Student: What is the starting design, and how does it sit on its target?

The target is a peptidase C39-like domain-containing protein from Halobacteria: MVGDPLVAHPEDHNYDLLHMPDHRQPQDAPECIYYALWMTIQYVANEYPDTNVREQTSALKLDTVAHYIEVGQNGWENVGQEPLTQIASEVGSVDLNLAYRYNGLPQSIDEFTQEGLDELLPSIVWIDRLLLDQGERGKGPLHAAVVCGVGDDQITVKDPLVEGTTTLEIDNLDEAWDPEYNTAIEVKLRDGLEPTRRDEL

The starting binder is a nanobody: QLQLVESGGGLVQAGGSLRLSCTASGSTYDMGWFRQGPGKEREFVAVIYARGGRTYYVDSVKGRFTISRDNAKNTLYLQMNSLKSEDTAVYYCAASTRSDGERTEYWGKGTRVTVSS

In silico complex, binder last:
């Protein structure tokens, strides 16, 4: 007698569970956080169209994000909670919460991002691309990417530097997730909103 | 309030091995080990995540230390092999809990490991 039957996934599971807009940043510009935030906000507007009718027409543009966040030469410095709160207040559809650990237990990237995905919301995470791409530990710049799917052993991100999505083994991405602080942005629908998702209309 | 009690520390010669244990008074989420050497700040050593049982280690112990847990006993382990003098430290157990979307961390009082050359 063989062991228990394997748990079948409902349908063939697609690691691209969230349909993120595909906005690709210039290759040599330190703008990954602008594009990650822009794609995230636009995703929410697309998937919850009744939030979109409450916004000013300019609230969903790249310029809205870039107005509040001033990046240094490395593209990841100086992102703080105050600019995120200002963006969230102007957009009106989301809350954006900076998360990181300091001198505490690391958290696994799939576990952290699954909390948002259970609500059909992406997370933004900072990734050490040198470690991920080449296995080299060093002082390479961190890159912001949008987590849009988590499967059994794989995680799917929307990297602003890459066309389309990228699917990676969870262990590889977990190791590269800002190894010192696990820096991320948690995305939630604005408190008090009860918008209707597009596929439920 | 979650309680964490470490044991298994002691004196060992370089190249030797020790196994540390940490028993929690209740259910935990992630668990890990930190250490504080003489005159140094506390540093991360290893973590074992609740989901998937995956582990992560500081570079200086990779290949020598193995973290594991026994959920039935609420007990965390650290197997330390090929010990070096720089591994001398007080080792602290840490654990997280999660309630109503909040993650809380708890710490043990530590167990001393001394590696003699």

Tutor: All structures and binding effects here come from a computer model, not from measurement. Numbering runs sequentially along each chain rather than following an antibody scheme.

The binder's F34, F44, V47 and Y49 rest on a target loop spanning G104 to S108, while its R103 and E105 hydrogen-bond to that loop's backbone. Binder Y29 and D30 face the target's helical E111, and binder R54 pairs with D171 on another target helix.

Student: The first trial is D30->N, in the binder's first binding loop, where the aspartate lies near the like charge of target E111. What happens?

Tutor: It is predicted to strengthen binding and becomes the baseline. N30 touches target L105 and hydrogen-bonds to E111 and the P106 backbone, although binder R103 loses its own bond to P106. The neutral amide probably relieves repulsion while adding a hydrogen-bond donor.

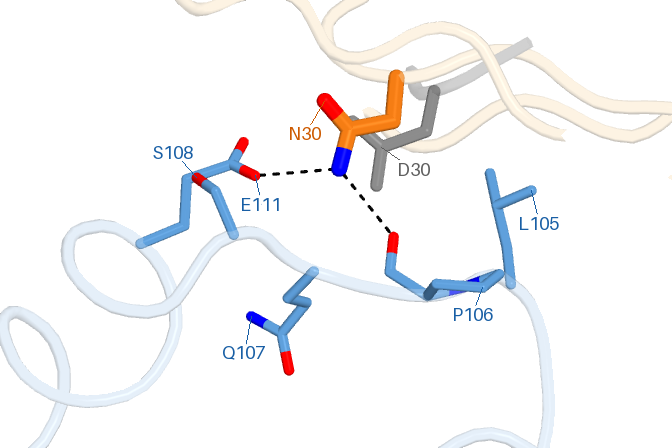
D30->N, with the old side chain gray, the new one orange, and target residues including L105, P106 and E111 blue. Dashes in these pictures mark polar contacts in a single prediction; some don't hold up in repeat predictions, and the text doesn't count them.

Student: Next come R54->K and E105->M together. In the baseline, R54 pairs with target D174, while E105 lies against target G104 and L105, bonding to the latter's backbone.

Tutor: The pair is predicted to weaken binding greatly, leaving no reliable pose. Lysine keeps the charge with less reach, and methionine cannot replace glutamate's polar bonding, but either mutation could be responsible.

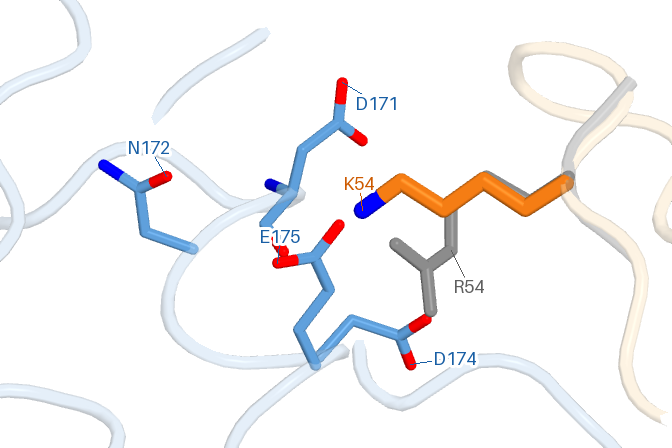
R54->K laid onto the baseline pose, near target D171, D174 and E175.

Student: What about R51->N with Y56->E? R51, in the second binding loop, forms salt bridges with target D110 and D153, bonds to the D152 backbone and touches I170. Binder Y56 hydrogen-bonds to target R101 and the P179 backbone.

Tutor: Predicted binding weakens sharply, and the binder has no dependable placement. Removing a positive charge and adding a negative one probably suits this acidic surface poorly.

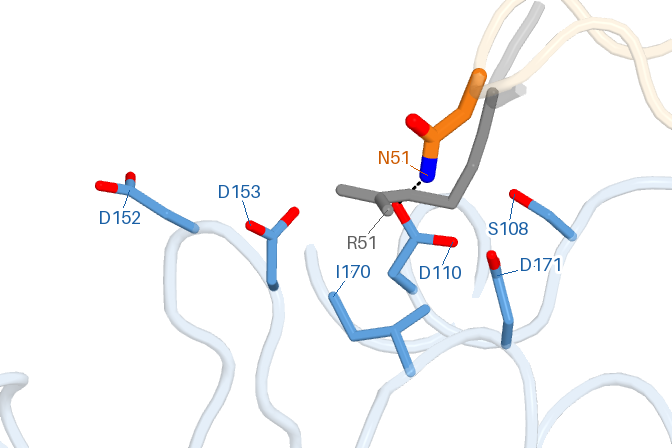
R51->N beside target D110, D152, D153 and I170.

Student: And Y56->D alone, replacing that same tyrosine next to target R101 and P179?

Tutor: Predicted binding is essentially unchanged, so the baseline keeps tyrosine. D56 forms a salt bridge with target R101, which may offset the lost tyrosine contacts.

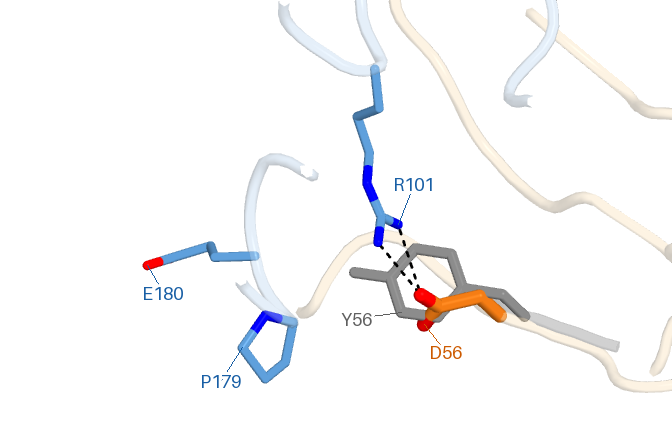
Y56->D with target R101, P179 and E180.

Student: R51->D changes only the arginine that bridges target D110 and D153. How does it fare?

Tutor: It is predicted to weaken binding greatly, with no credible pose. This isolates position 51: aspartate presumably gives up both salt bridges and is repelled by the former partners.

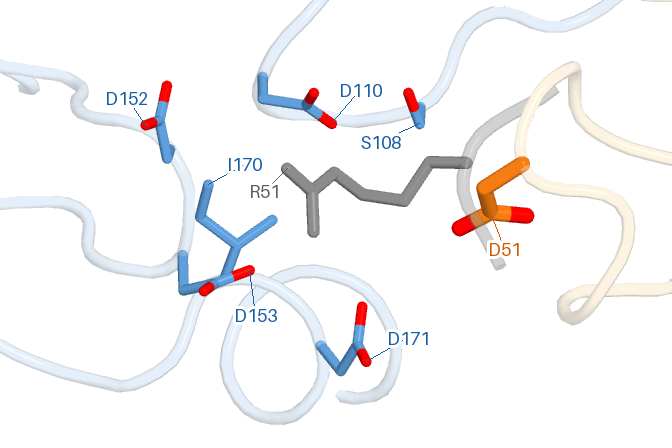
R51->D laid onto the baseline pose, near target D110, D152 and D153.

Student: Suppose R51->Y comes with R54->H, placing rings where the arginines meet target D110, D153 and D174?

Tutor: The model predicts much weaker binding and cannot settle on an arrangement. Tyrosine is neutral and histidine mostly so, making lost charge attraction a plausible cause, though this trial cannot separate the two mutations.

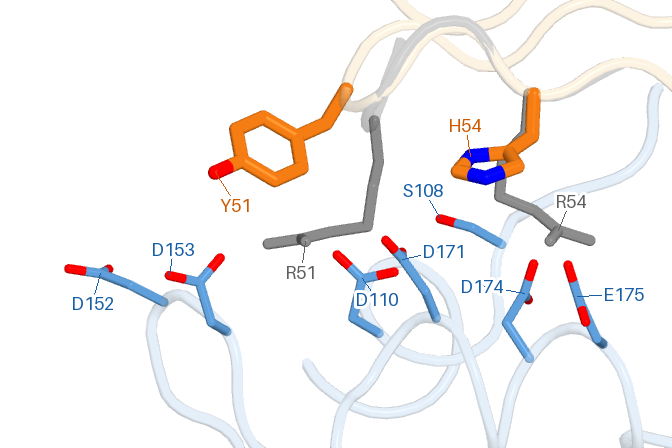
R51->Y and R54->H laid onto the baseline pose, near target D110, D153 and D174.

Student: A94->I sits at the base of the third binding loop, where alanine only grazes target L105. What is the result?

Tutor: It is predicted to weaken binding. I94 does press against L105, and binder F34 reaches target N103, but N30 loses its bond to the target's P106 backbone. The added bulk may nudge the target loop out of a better fit.

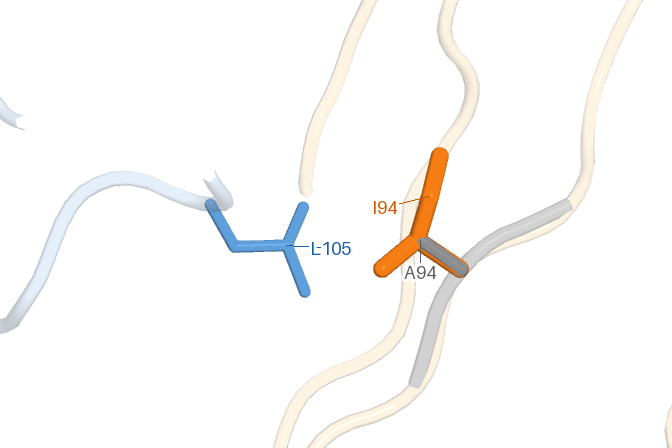
A94->I beside target L105, with the old binder laid onto the new pose.

Student: The next trial combines N30->Y and R54->Y. N30 contacts target L105, P106 and E111, and R54 pairs with target D174.

Tutor: A large weakening of binding is predicted, without a trustworthy pose to inspect. Tyrosine might crowd the loop at position 30, and it cannot form a salt bridge at 54, but their shares are unknown.

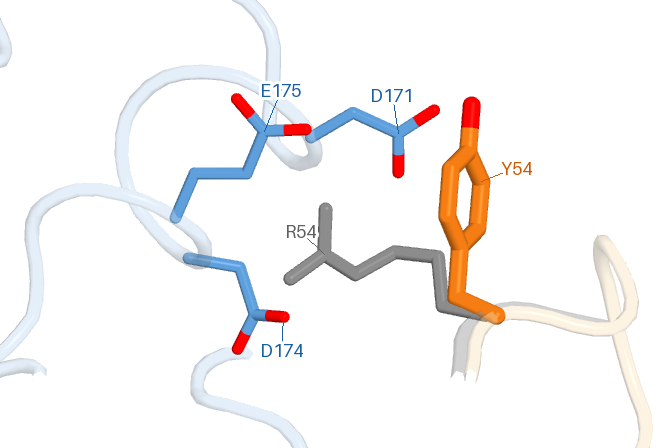
R54->Y laid onto the baseline pose, near target D171, D174 and E175.

Student: What does R98->Y do? This third-loop arginine makes only glancing contact with target E111 and E115.

Tutor: The mutation is predicted to strengthen binding, and it joins N30 in the baseline. Y98 lies against target E111 and hydrogen-bonds to it. A well-placed ring and hydroxyl seem to offer more than a flexible positive side chain that never quite engages.

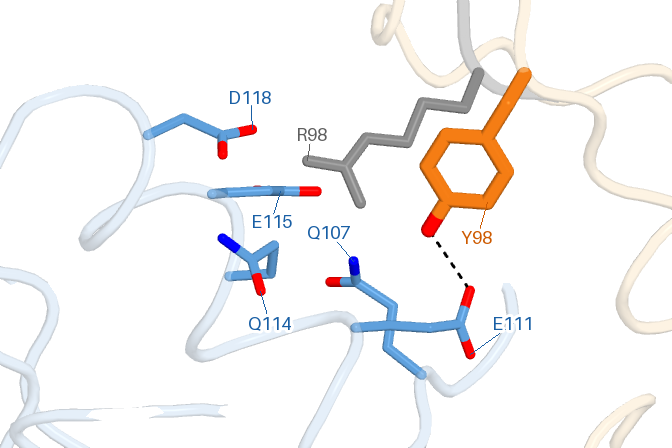
R98->Y with target Q107, E111 and E115.

Student: A95->M changes another alanine at the base of that loop, also just brushing target L105. What follows?

Tutor: Binding is predicted to weaken severely. M95 still scarcely reaches L105, and binder Y98 loses its hydrogen bond to target E111. Methionine may distort the binder's loop, though the contacts alone do not explain so large an effect.

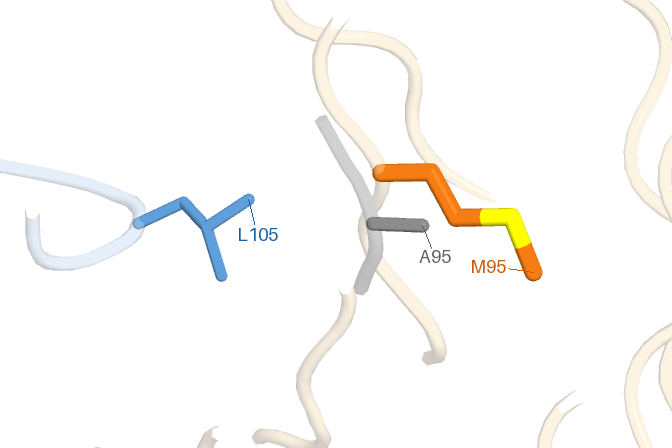
A95->M beside target L105.

Student: How about Y98->L, replacing the tyrosine that rests on and bonds to target E111?

Tutor: Predicted binding weakens, so Y98 stays. Leucine finds no lasting target contact. Elsewhere, binder R54 gains bonds to target S108 and D110, while R51 loses a salt bridge it has to target D171 in this baseline. Hydrophobic bulk alone apparently cannot stand in for tyrosine.

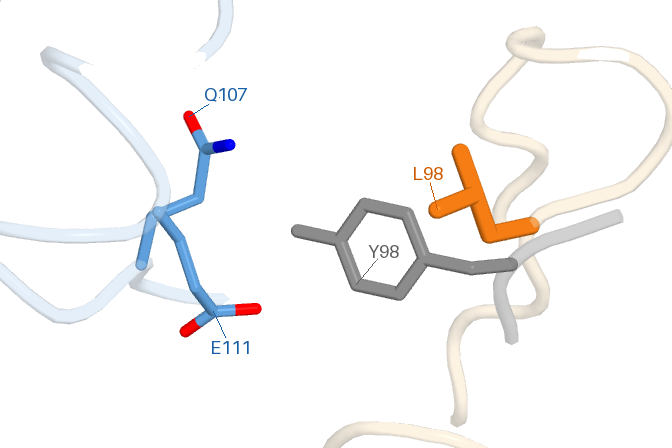
Y98->L with target Q107 and E111.

Student: Now R51->N comes with E105->D. Here R51 contacts target D152, D153, I170 and D171, and binder E105 bonds to the backbone of target L105.

Tutor: Together they are predicted to weaken binding greatly, and no convincing pose emerges. The shorter aspartate may not reach the backbone, while asparagine lacks the charge for the acidic cluster. This fits the other R51 replacements but does not isolate E105.

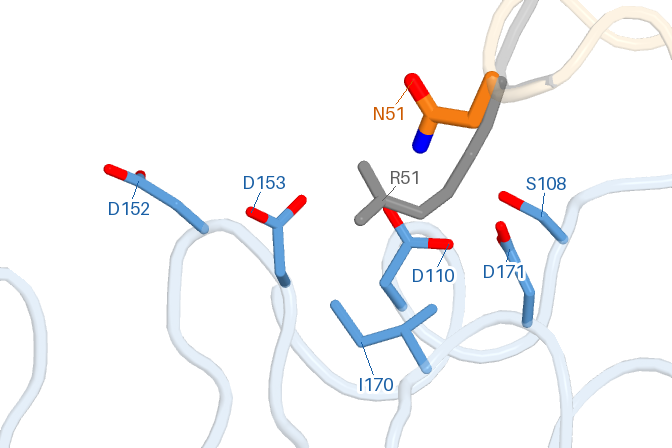
R51->N laid onto the baseline pose, near target D152, D153 and D171.

Student: What of Y29->R with R54->H? Y29 leans on target E111, and R54 forms its salt bridge with target D174.

Tutor: This combination is predicted to strengthen binding, and both mutations enter the baseline. R29 forms a salt bridge with target E111, while H54 touches and hydrogen-bonds to target D171 and E175. Binder N30 switches a hydrogen bond from E111 to target S108, and Y49 trades target Q107 and S108 for D174. Charge pairing at E111 plausibly helps, with histidine's bonds perhaps compensating for the lost bridge.

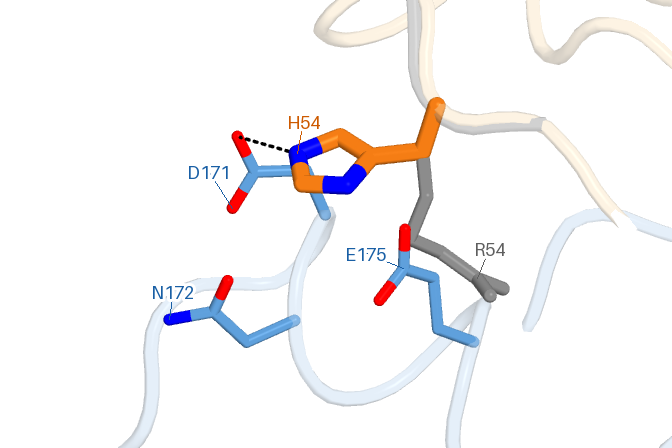
R54->H near target D171, N172 and E175, with the old binder laid onto the new pose.

Student: Then N30->V? The asparagine now touches target L105 and bonds to S108 and the P106 backbone.

Tutor: The prediction is far weaker binding, with the binder's position left uncertain. Valine is similar in size, but its branched side chain cannot hydrogen-bond, which suggests that the amide matters.

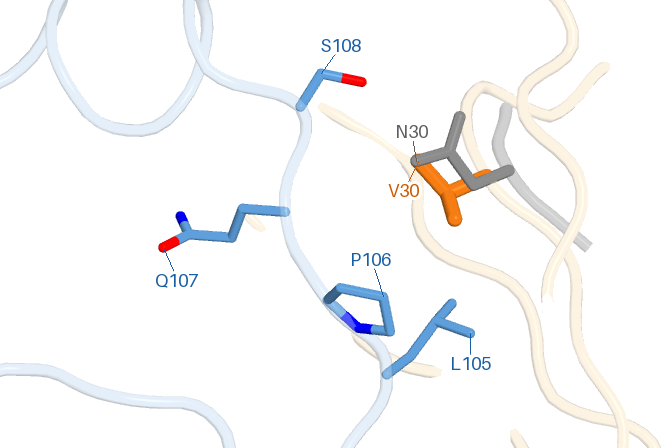
N30->V with target L105, P106 and S108.

Student: R103->A shortens a third-loop residue that bonds to the target's L105 backbone and lies along Q107. What happens?

Tutor: It is predicted to weaken binding greatly. A103 merely skims target E115, and the binder shifts. N30 swaps target S108 for E111, and F34 loses target G104, among other rearrangements. The long arginine probably helps hold the target loop in register.

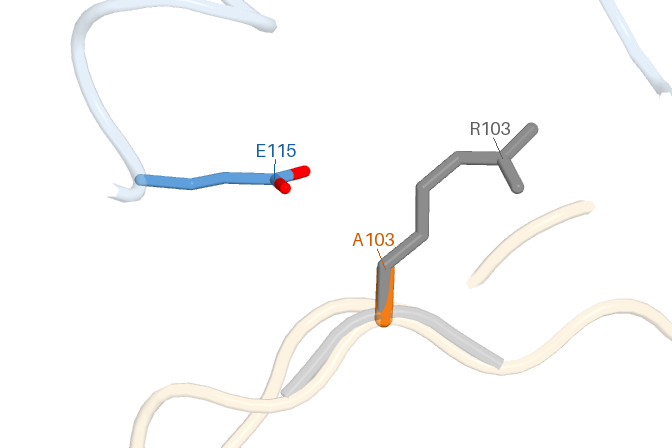
R103->A near target E115, with the old binder laid onto the new pose.

Student: And R29->Y, which restores tyrosine where arginine pairs with target E111, while keeping H54?

Tutor: Predicted binding weakens by a wide margin. Y29 settles against target S108 and binder Y56 gains E180 as a partner, but V47 loses target L105 and R51 loses its bridge to target D153. R29 therefore appears important alongside H54, and nothing shows that H54 helps on its own.

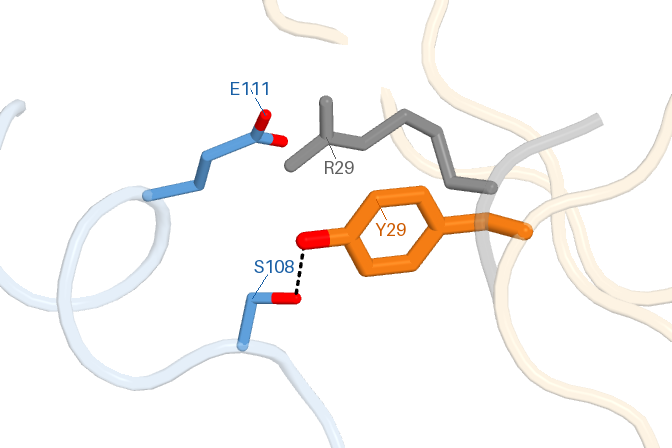
R29->Y with target S108 and E111.

Student: Which design comes out best overall?

Tutor: The one carrying Y29->R, D30->N, R54->H and R98->Y. It is predicted to bind far more strongly than the start, with moderate confidence in the modelled interface.

Its sequence is: QLQLVESGGGLVQAGGSLRLSCTASGSTRNMGWFRQGPGKEREFVAVIYARGGHTYYVDSVKGRFTISRDNAKNTLYLQMNSLKSEDTAVYYCAASTYSDGERTEYWGKGTRVTVSS

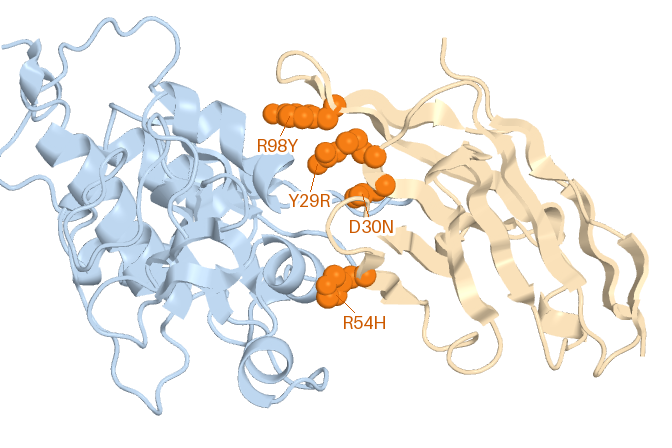
The whole final complex, with the target pale blue, the binder pale orange, and side chains that differ from the start as orange spheres.

Student: So what does this target want from a binder?

Tutor: The predictions favor a close fit around the target's G104 to S108 loop. The binder's aromatic and aliphatic F34, F44, V47 and Y49 supply packing, though no trial varies them, while N30, R103 and E105 hydrogen-bond to the loop's backbone.

For the surrounding acidic residues, they favor arginine at binder position 51 facing target D110 and D153, and arginine at 29 with tyrosine at 98 facing target E111. Histidine serves at 54 when R29 is present, and 56 accepts tyrosine or aspartate.

They disfavor negative charge at 30 or 51, valine at 30, leucine at 98, trimming R103 to alanine, and bulky replacements for the alanines at 94 and 95.